The starting design was a 126-residue nanobody (VHH) modelled against a VacJ-like protein from Neisseriaceae. All structures and binding outcomes here are predictions, with no experimental measurements behind them. Residues are numbered sequentially along each chain, not by an antibody scheme.

Target sequence, possibly a single domain: MYFVDRSAVVLKPTQKFLDWLKSTDENMPELTLEQIRSNCSVFLVPEFDTPEAVVGYFDERYRQIFEAEVSSWEVPQEHWPQDMGLQAFWEFFDVEIHDMVLDMDDADIKIEPVFDNMM

Starting design: EVQLLESGGGLVQAGDSLRLSCAASGRTLRKYSVGWFRQAPGKEREFVAAITRKLDRTYYADSVKGRFTISRDNAKNTVYLQMNSLKPEDTAIYYCAAAVVIPGGLLGSEEGYDYWGQGTQVTVSS

This is the structural model for those sequences.
């Protein structure tokens, strides 16, 4: 078991995100907030002294994250939110910050790049 | 890095059904959106169908809607293409492709996918 030199940040879609998602397709299945939060994206970020610093880290990088999350729900660009600015980002997502990250596996973490044109 | 292997192709008669498989190794496919493309002799590769990572939403080219069904079985780490009512025009090499994130608007485009299989031949005789 190994201590990881990262914090884990869970990006949690809000009711506003769910309302937008349901608006993109009349054939969208009936969804609840609990369902769309059941498998959230988790971001490993540098360890910071304060939660405000973690928020600041996201503030500088939010657009690519916003676009990646919207893309991951496979919504055609014509249905993307009209306002994808910083305030909209924080209306669409909450974060849950965890600074005790332990790797229980003996094998090294394997990494591969996410496609850079999204980030 | 995920590795993809298509199987299930063959020679069939018009009107027959065939199921293609795209089996993955190296990584679990549940983290990927998966698409099927095909290339007939002398033609460009074209989009056939896709299944998204989130909610398993499905999309189809107009030429195959109502006849083909894409599905995912995460327990088998495999995506399937069920092809019904096959026509000679469906004759092609079929490729599966995968990506973790597909840029908006590229679900039906080769450029949206990062990993590709080698392809499996489907031949439909009249």
């Amino acid at each position: 078991m190994y201590f990881v030199d990262r914090s884990a940040v869970v990006l949690k879609p809000t009711q506003k995100f769910l309302d937008w998602l349901k608006s993109t397709d009349e054939n969208m299945p009936e969804l609840t907030l609990e369902q769309i939060r059941s498998n959230c994206s988790v971001f490993l970020v540098p360890e910071f002294d304060t939660p405000e610093a973690v928020v600041g880290y996201f503030d500088e990088r939010y657009r690519q994250i916003f676009e990646a999350e919207v893309s991951s729900w496979e919504v055609p660009q014509e249905h993307w939110p009209q306002d994808m600015g910083l305030q909209a980002f924080w209306e669409f997502f909450d974060v849950e910050i965890h600074d005790m990250v332990l790797d229980m596996d003996d094998a090294d973490i394997k990494i591969e790049p996410v496609f850079d044109n999204m980030m | 890095e995920v590795q993809l292997l298509e199987s299930g192709g063959g020679l069939v008669q018009a009107g027959d059904s065939l199921r293609l498989s795209c089996a993955a190794s190296g990584r679990t496919l549940r983290k990927y959106s998966v698409g099927w493309f095909r290339q007939a002799p002398g033609k460009e590769r074209e989009f056939v169908a896709a299944i998204t990572r989130k909610l398993d939403r499905t999309y189809y080219a107009d030429s195959v809607k109502g006849r083909f069904t894409i599905s995912r079985d995460n327990a088998k780490n495999t995506v399937y293409l069920q092809m019904n009512s096959l026509k000679p025009e469906d004759t092609a090499i079929y490729y599966c492709a995968a990506a973790v994130v597909i840029p908006g608007g590229l679900l039906g485009s080769e450029e949206g996918y990062d990993y590709w299989g080698q392809g499996t031949q489907v031949t439909v005789s009249s």

All three binder CDRs met the target. Arg27 and Tyr32 of CDR1 and Tyr115 of CDR3 converged on the target's Glu112, through a salt bridge and hydrogen bonds. Binder Ser33, Thr52, Tyr59 and Leu107 surrounded target Glu74. In CDR2, Lys54 and Leu55 lay against target Trp73, and Arg57 formed a salt bridge with target Asp25. In CDR3, Val101 rested on target Ala68 and Val114, and Pro103 on target Phe115 and Met118.

## Design 1: T52I, V101F

This pair of substitutions scored above the starting design and became the running best. In CDR2, Thr52 had contacted only target Glu74, whereas the larger, nonpolar isoleucine also reached Trp73. In CDR3, Phe101 only grazed target Val114, although valine had rested on both Ala68 and Val114. Added hydrophobic contact at Trp73 may have helped, but neither substitution was tested alone.

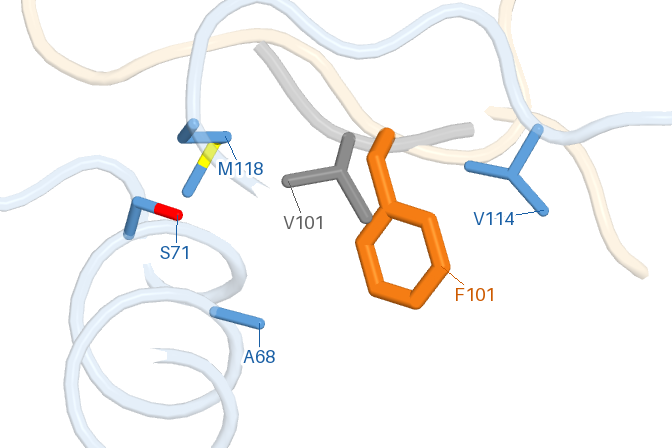
V101F is shown with target Ala68, Ser71, Val114 and Met118, the old side chain in gray, the new in orange and target residues in blue. Each close-up shows one of several predicted models, with close polar atoms joined by dashes; the text follows the consensus of the predictions, so the two can differ.

## Design 2: F101Q

Predicted binding was essentially unchanged by F101Q, and Phe101 was kept. Where the ring had skimmed target Val114, glutamine hydrogen-bonded to Ser71 and the Ala68 backbone and lay against Ser72, Val114 and Phe115. The new bonds may only have repaid the cost of removing a polar amide from water.

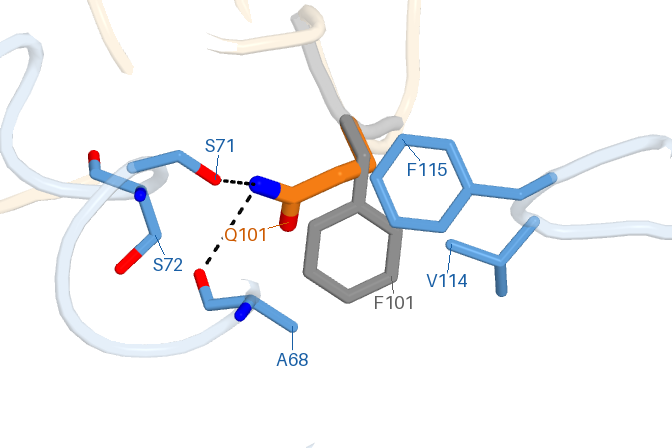
F101Q is shown with target Ala68, Ser71, Ser72, Val114 and Phe115.

## Design 3: R57E, L107G, Y115L

The triple substitution ranked far lower than the running best, and the binder could not be placed reliably. Arg57 had lain against target Met28 and Trp73, Leu107 against Glu74, and Tyr115 had hydrogen-bonded to Glu112. The changes reversed a charge near an acidic surface, deleted a side chain and removed a hydroxyl, and any of these could have contributed.

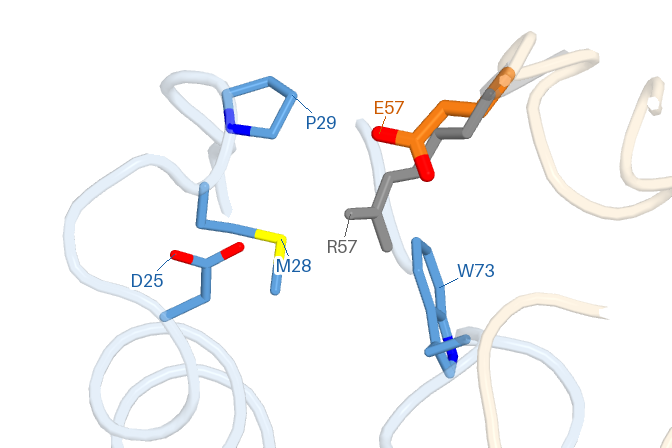
R57E is shown with target Asp25, Met28, Pro29 and Trp73.

## Design 4: K54R, G104N

With K54R and G104N, the design scored level with the running best and was not retained. Arg54 kept lysine's contacts with target Ser72 and Trp73, adding a salt bridge to Glu69 and hydrogen bonds to Ser41 and the Asn39 backbone. Asn104 settled against target Gln77 and Trp80, where glycine had brushed Ser71 and Gln77. However, the pose shifted: binder Ile52 left Trp73 and Glu74, and Arg57 left Met28, perhaps cancelling the gains.

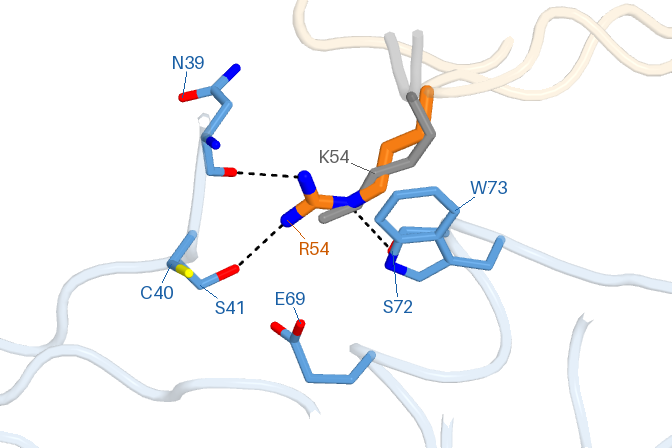
K54R is shown with target Asn39, Ser41, Glu69, Ser72 and Trp73.

## Design 5: K54Y, G104S

Predicted affinity was much lower after K54Y and G104S, and no dependable binding mode emerged. A neutral, rigid ring replaced the flexible lysine beside target Ser72 and Trp73, while serine replaced the glycine near Ser71 and Gln77. Since the Arg54 and Asn104 pair had been tolerated, losing the positive charge near target Glu69 was a plausible cause, though serine could not be excluded.

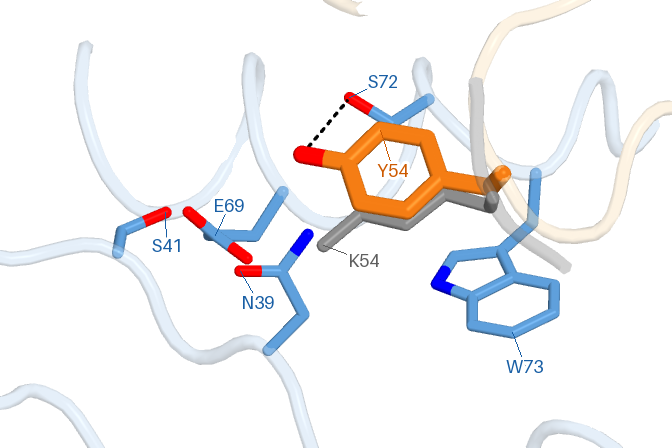
K54Y is shown with target Asn39, Ser41, Glu69, Ser72 and Trp73.

## Design 6: D114H

D114H improved predicted binding and gave a new running best. Binder Asp114, in CDR3, had made no persistent contact, whereas histidine lay against target Asp116 and hydrogen-bonded to it. Removing a negative charge near this acidic loop probably helped. The pose also moved: binder Ile52 traded Trp73 and Glu74 for Val75, Arg57 left Met28, and Arg53 and Lys54 gained hydrogen bonds to Ser72 and the Asn39 backbone, respectively.

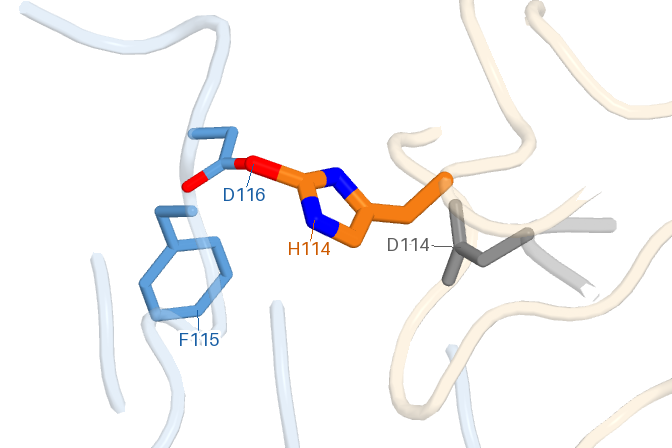
D114H is shown with target Phe115 and Asp116.

## Design 7: K31L, V100M, L106K

This design was superior by the score, and all three substitutions were carried forward. Binder positions 31 (CDR1) and 106 (CDR3) had no lasting target contact before or after, and the longer Met100 only just reached target Val114. Elsewhere, binder Arg57 exchanged a hydrogen bond to the Trp73 backbone for contact with Glu74. These small changes did not clearly explain the gain.

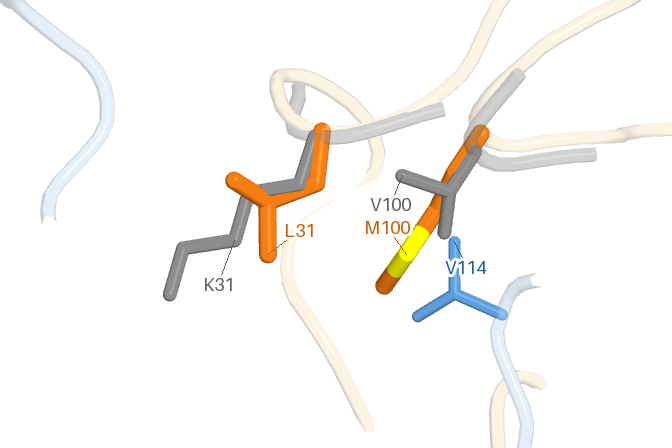
V100M and K31L are shown with target Val114.

## Design 8: R57W, G104F

Introducing two aromatic residues, R57W and G104F, sharply reduced predicted binding and left the pose uncertain. In the running best, Arg57 hydrogen-bonded to target Thr24 and formed a salt bridge with Glu74, a pairing that tryptophan cannot make. Gly104 lay at the edge of contact with target Val75, Gln77 and Trp80, where a phenyl ring may not have fitted.

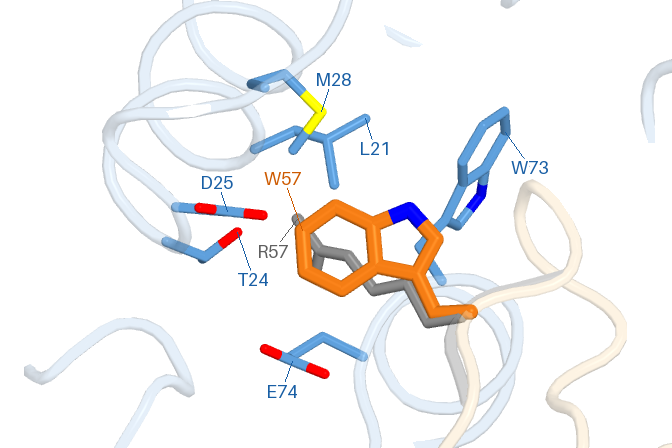
R57W, laid onto the earlier design's pose, is shown with target Leu21, Thr24, Asp25, Met28, Trp73 and Glu74.

## Design 9: Y59A, F101Y

Y59A with F101Y scored far below the running best. Tyr59 of CDR2 had hydrogen-bonded to target Glu74 and rested on Pro76, and alanine did neither. Tyr101 kept the contacts that phenylalanine by then made with target Ala68, Val114 and Phe115. Binder Arg53 and Lys54 also lost hydrogen bonds to Ser72, while Tyr32 gained one to Glu112. The contacts pointed mainly to the loss of Tyr59, without isolating it.

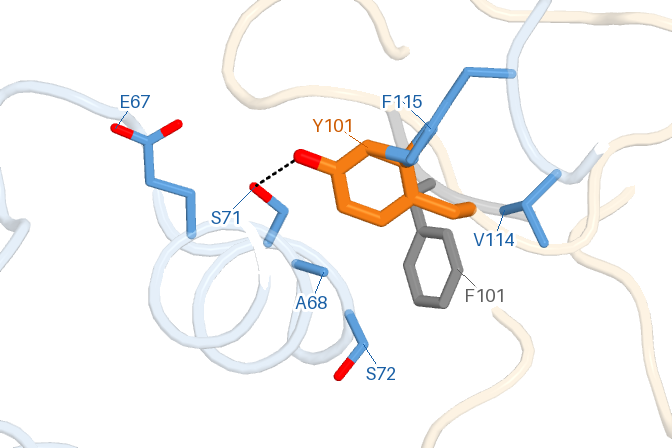
F101Y is shown with target Glu67, Ala68, Ser71, Ser72, Val114 and Phe115.

## Design 10: Y59Q

The single substitution Y59Q ranked much lower, with no trustworthy placement of the binder. Glutamine can donate a hydrogen bond, but it is shorter than tyrosine and has no ring. Tyr59 therefore seemed to matter for its shape as well as its polarity, covering target Pro76 while presenting a hydroxyl to Glu74.

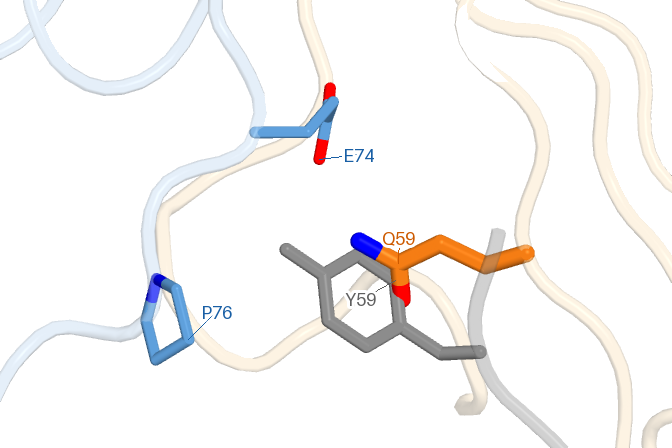
Y59Q is shown with target Glu74 and Pro76.

## Design 11: R57P, F101T, L107N

These substitutions made the design far inferior by the score, and its docking was unresolved. Proline removed the arginine that bound target Thr24 and Glu74, and may have distorted CDR2. Threonine offered much less surface than Phe101 to target Ala68, Val114 and Phe115, and polar asparagine replaced the leucine against Val75. Their separate effects could not be determined.

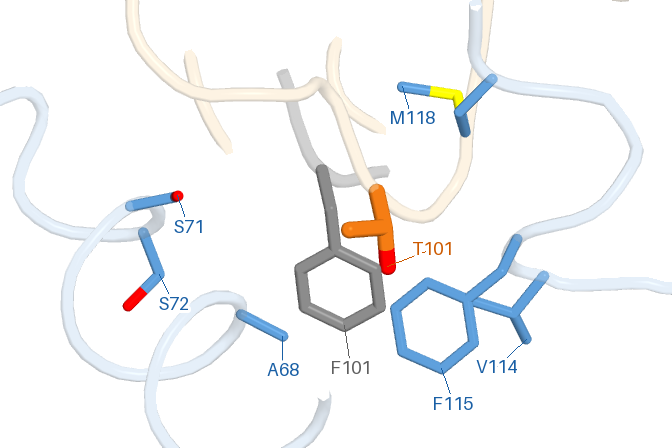
F101T is shown with target Ala68, Ser71, Ser72, Val114, Phe115 and Met118.

## Design 12: R57E, I102T

Predicted affinity fell steeply with R57E and I102T, and the model found no convincing pose. Glutamate put a negative charge where arginine had paired with target Glu74, close to Asp25, so repulsion was likely. Threonine also made the CDR3 residue lying against target Val75 smaller and more polar, which may have added to the loss.

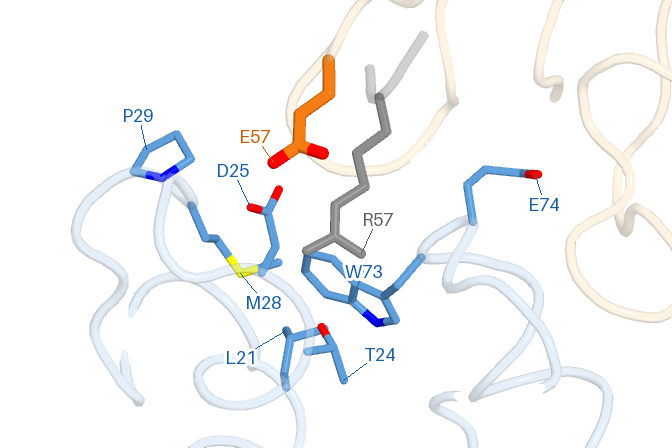
R57E is shown with target Leu21, Thr24, Asp25, Met28, Trp73 and Glu74.

## Design 13: R53L, H114L

The two leucine substitutions scored well below the running best, leaving the binder without a credible position. Leucine could not reproduce the hydrogen bond from Arg53 to target Ser72. His114 no longer held a persistent contact in the running best, but remained near target Asp116. Losing the Arg53 bond and charge was the more evident explanation, although both changes may have mattered.

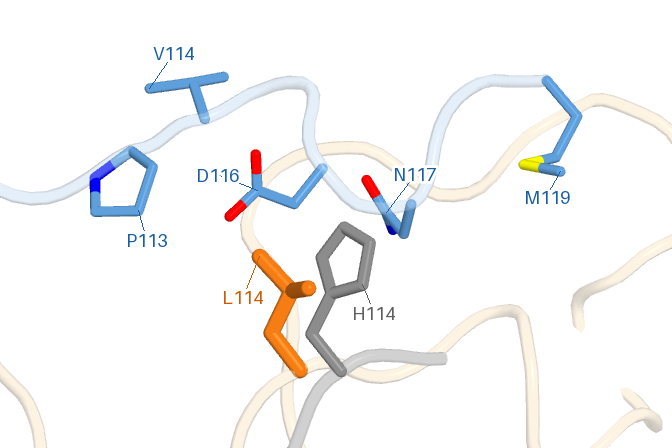
H114L is shown with target Pro113, Val114, Asp116, Asn117 and Met119.

## Design 14: G105Q

G105Q reduced predicted binding. Gly105 in CDR3 had made only glancing contact with target Val75 and Gln77, and glutamine added a hydrogen bond to Gln77. The contacts did not account for the decline; one possibility is that the loop relied on the backbone freedom of glycine.

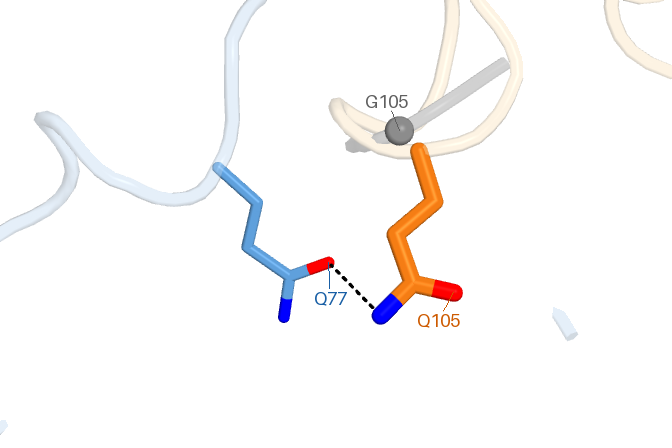
G105Q is shown with target Gln77.

## Design 15: P103T

The P103T design ranked lower than the running best. Proline had sat at the fringe of target Val75, whereas threonine lay against Met118. Binder Arg57 also gave up contact with Glu74 for a hydrogen bond to the Trp73 backbone. Proline may have been more useful for holding the shape of CDR3 than for touching the target.

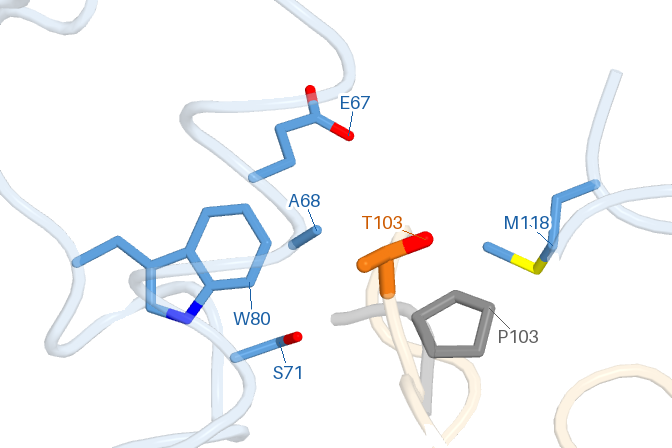
P103T is shown with target Glu67, Ala68, Ser71, Trp80 and Met118.

## Design 16: K54R, Y59R, G104S

Together, these substitutions gave a far lower predicted affinity and no reliable complex. Lys54 had hydrogen-bonded to the backbones of target Asn39 and Ser72, and Gly104 had bordered Val75, Gln77 and Trp80. Arginine at position 54 had been tolerated in design 4, whereas Tyr59, which engaged Glu74 and Pro76, had proved sensitive in design 10. Y59R was thus the leading suspect despite its complementary charge, though G104S had also featured in design 5.

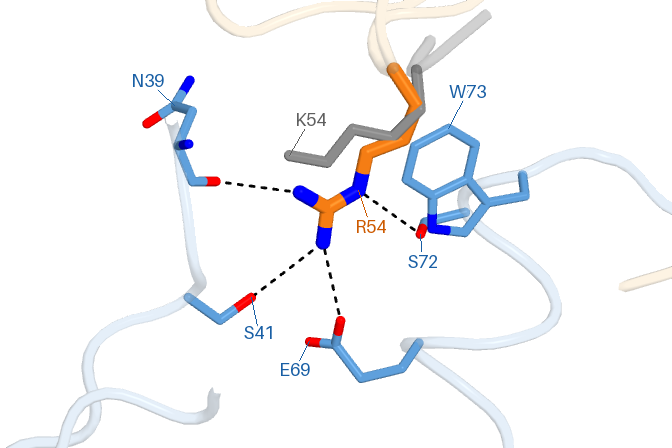
K54R is shown with target Asn39, Ser41, Glu69, Ser72 and Trp73.

## Design 17: F101Y

On its own, F101Y was inferior by the score. Both rings lay against target Ala68, Val114 and Phe115, so the contacts offered no explanation; the extra hydroxyl may have been partly buried without a partner. The decline was smaller than in design 9, suggesting that Y59A had added to the loss there.

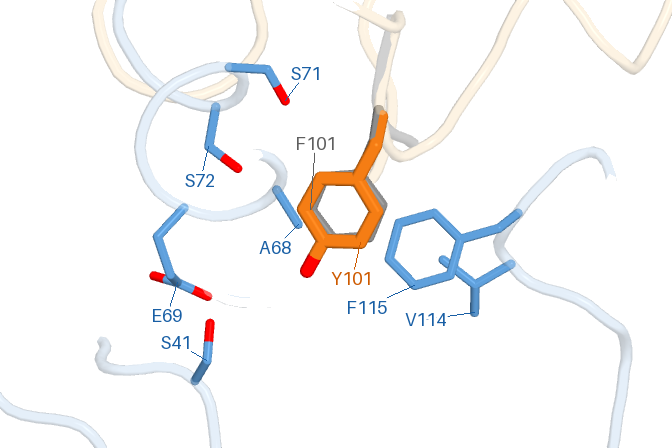
F101Y is shown with target Ala68, Glu69, Ser71, Ser72, Val114 and Phe115.

## Design 18: P103L, H114R

P103L with H114R scored below the running best. Leu103 reached target Glu67 and Phe115, where proline had only brushed Val75. Unlike histidine, Arg114 formed a salt bridge with target Asp116 and contacted Pro113. However, binder Leu55 lost its hydrophobic contacts with target Leu21 and Leu31. That loss, or the removal of proline as in design 15, may have outweighed the new interactions.

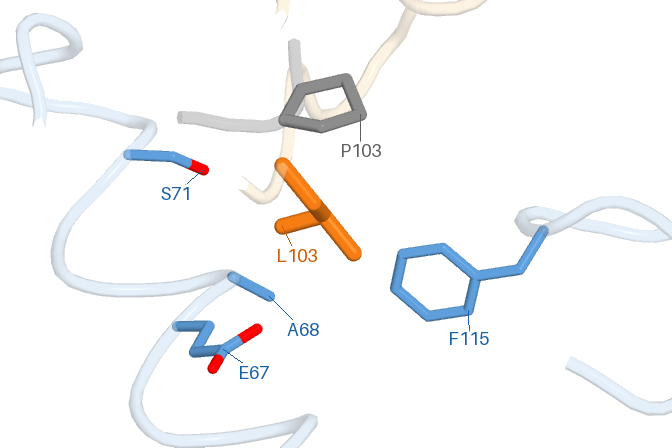
P103L is shown with target Glu67, Ala68, Ser71 and Phe115.

## Final design and target preferences

Design 7 was the best overall, carrying K31L, T52I, V100M, V101F, L106K and D114H. It ranked far higher than the starting design, and its predicted interface was moderately confident.

Final sequence: EVQLLESGGGLVQAGDSLRLSCAASGRTLRLYSVGWFRQAPGKEREFVAAIIRKLDRTYYADSVKGRFTISRDNAKNTVYLQMNSLKPEDTAIYYCAAAMFIPGGKLGSEEGYHYWGQGTQVTVSS

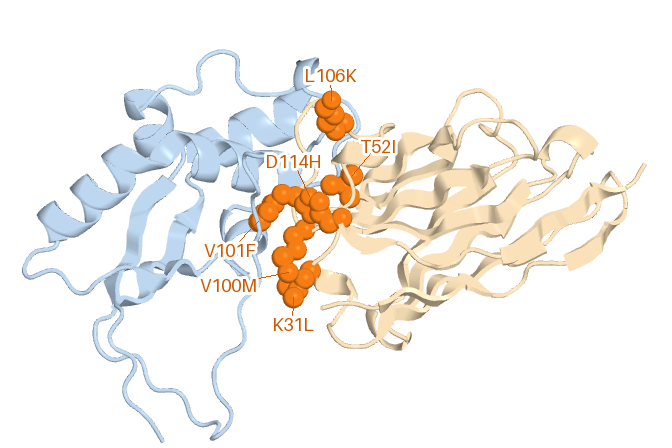
The final complex is shown with the target in pale blue, the binder in pale orange and side chains that differ from the start as orange spheres.

The predictions favor a binder whose CDR2 grips the target from Ser72 to Pro76. Tyrosine at binder position 59, meeting Glu74 and Pro76, had the most direct support. Positive side chains at 53, 54 and 57 appeared to suit this acidic target, although they were only replaced alongside other substitutions. Nonpolar residues filled out the interface: binder Ile52, Ile102 and Leu107 around target Val75, Leu55 against Leu21, Met28, Leu31 and Trp73, and Phe101 against Ala68, Val114 and Phe115. Glutamine had matched phenylalanine at 101 in an earlier background. Binder Arg27 and Tyr115 held target Glu112, and histidine was preferred to aspartate at binder position 114.

The predictions argue against acidic residues at binder positions 57 and 114, tyrosine at 101, and replacing Tyr59, Pro103 or Gly105. They favor preserving the CDR2 contacts and the shape of CDR3 over adding hydrogen bonds or salt bridges, which repeatedly appeared without any gain in predicted binding.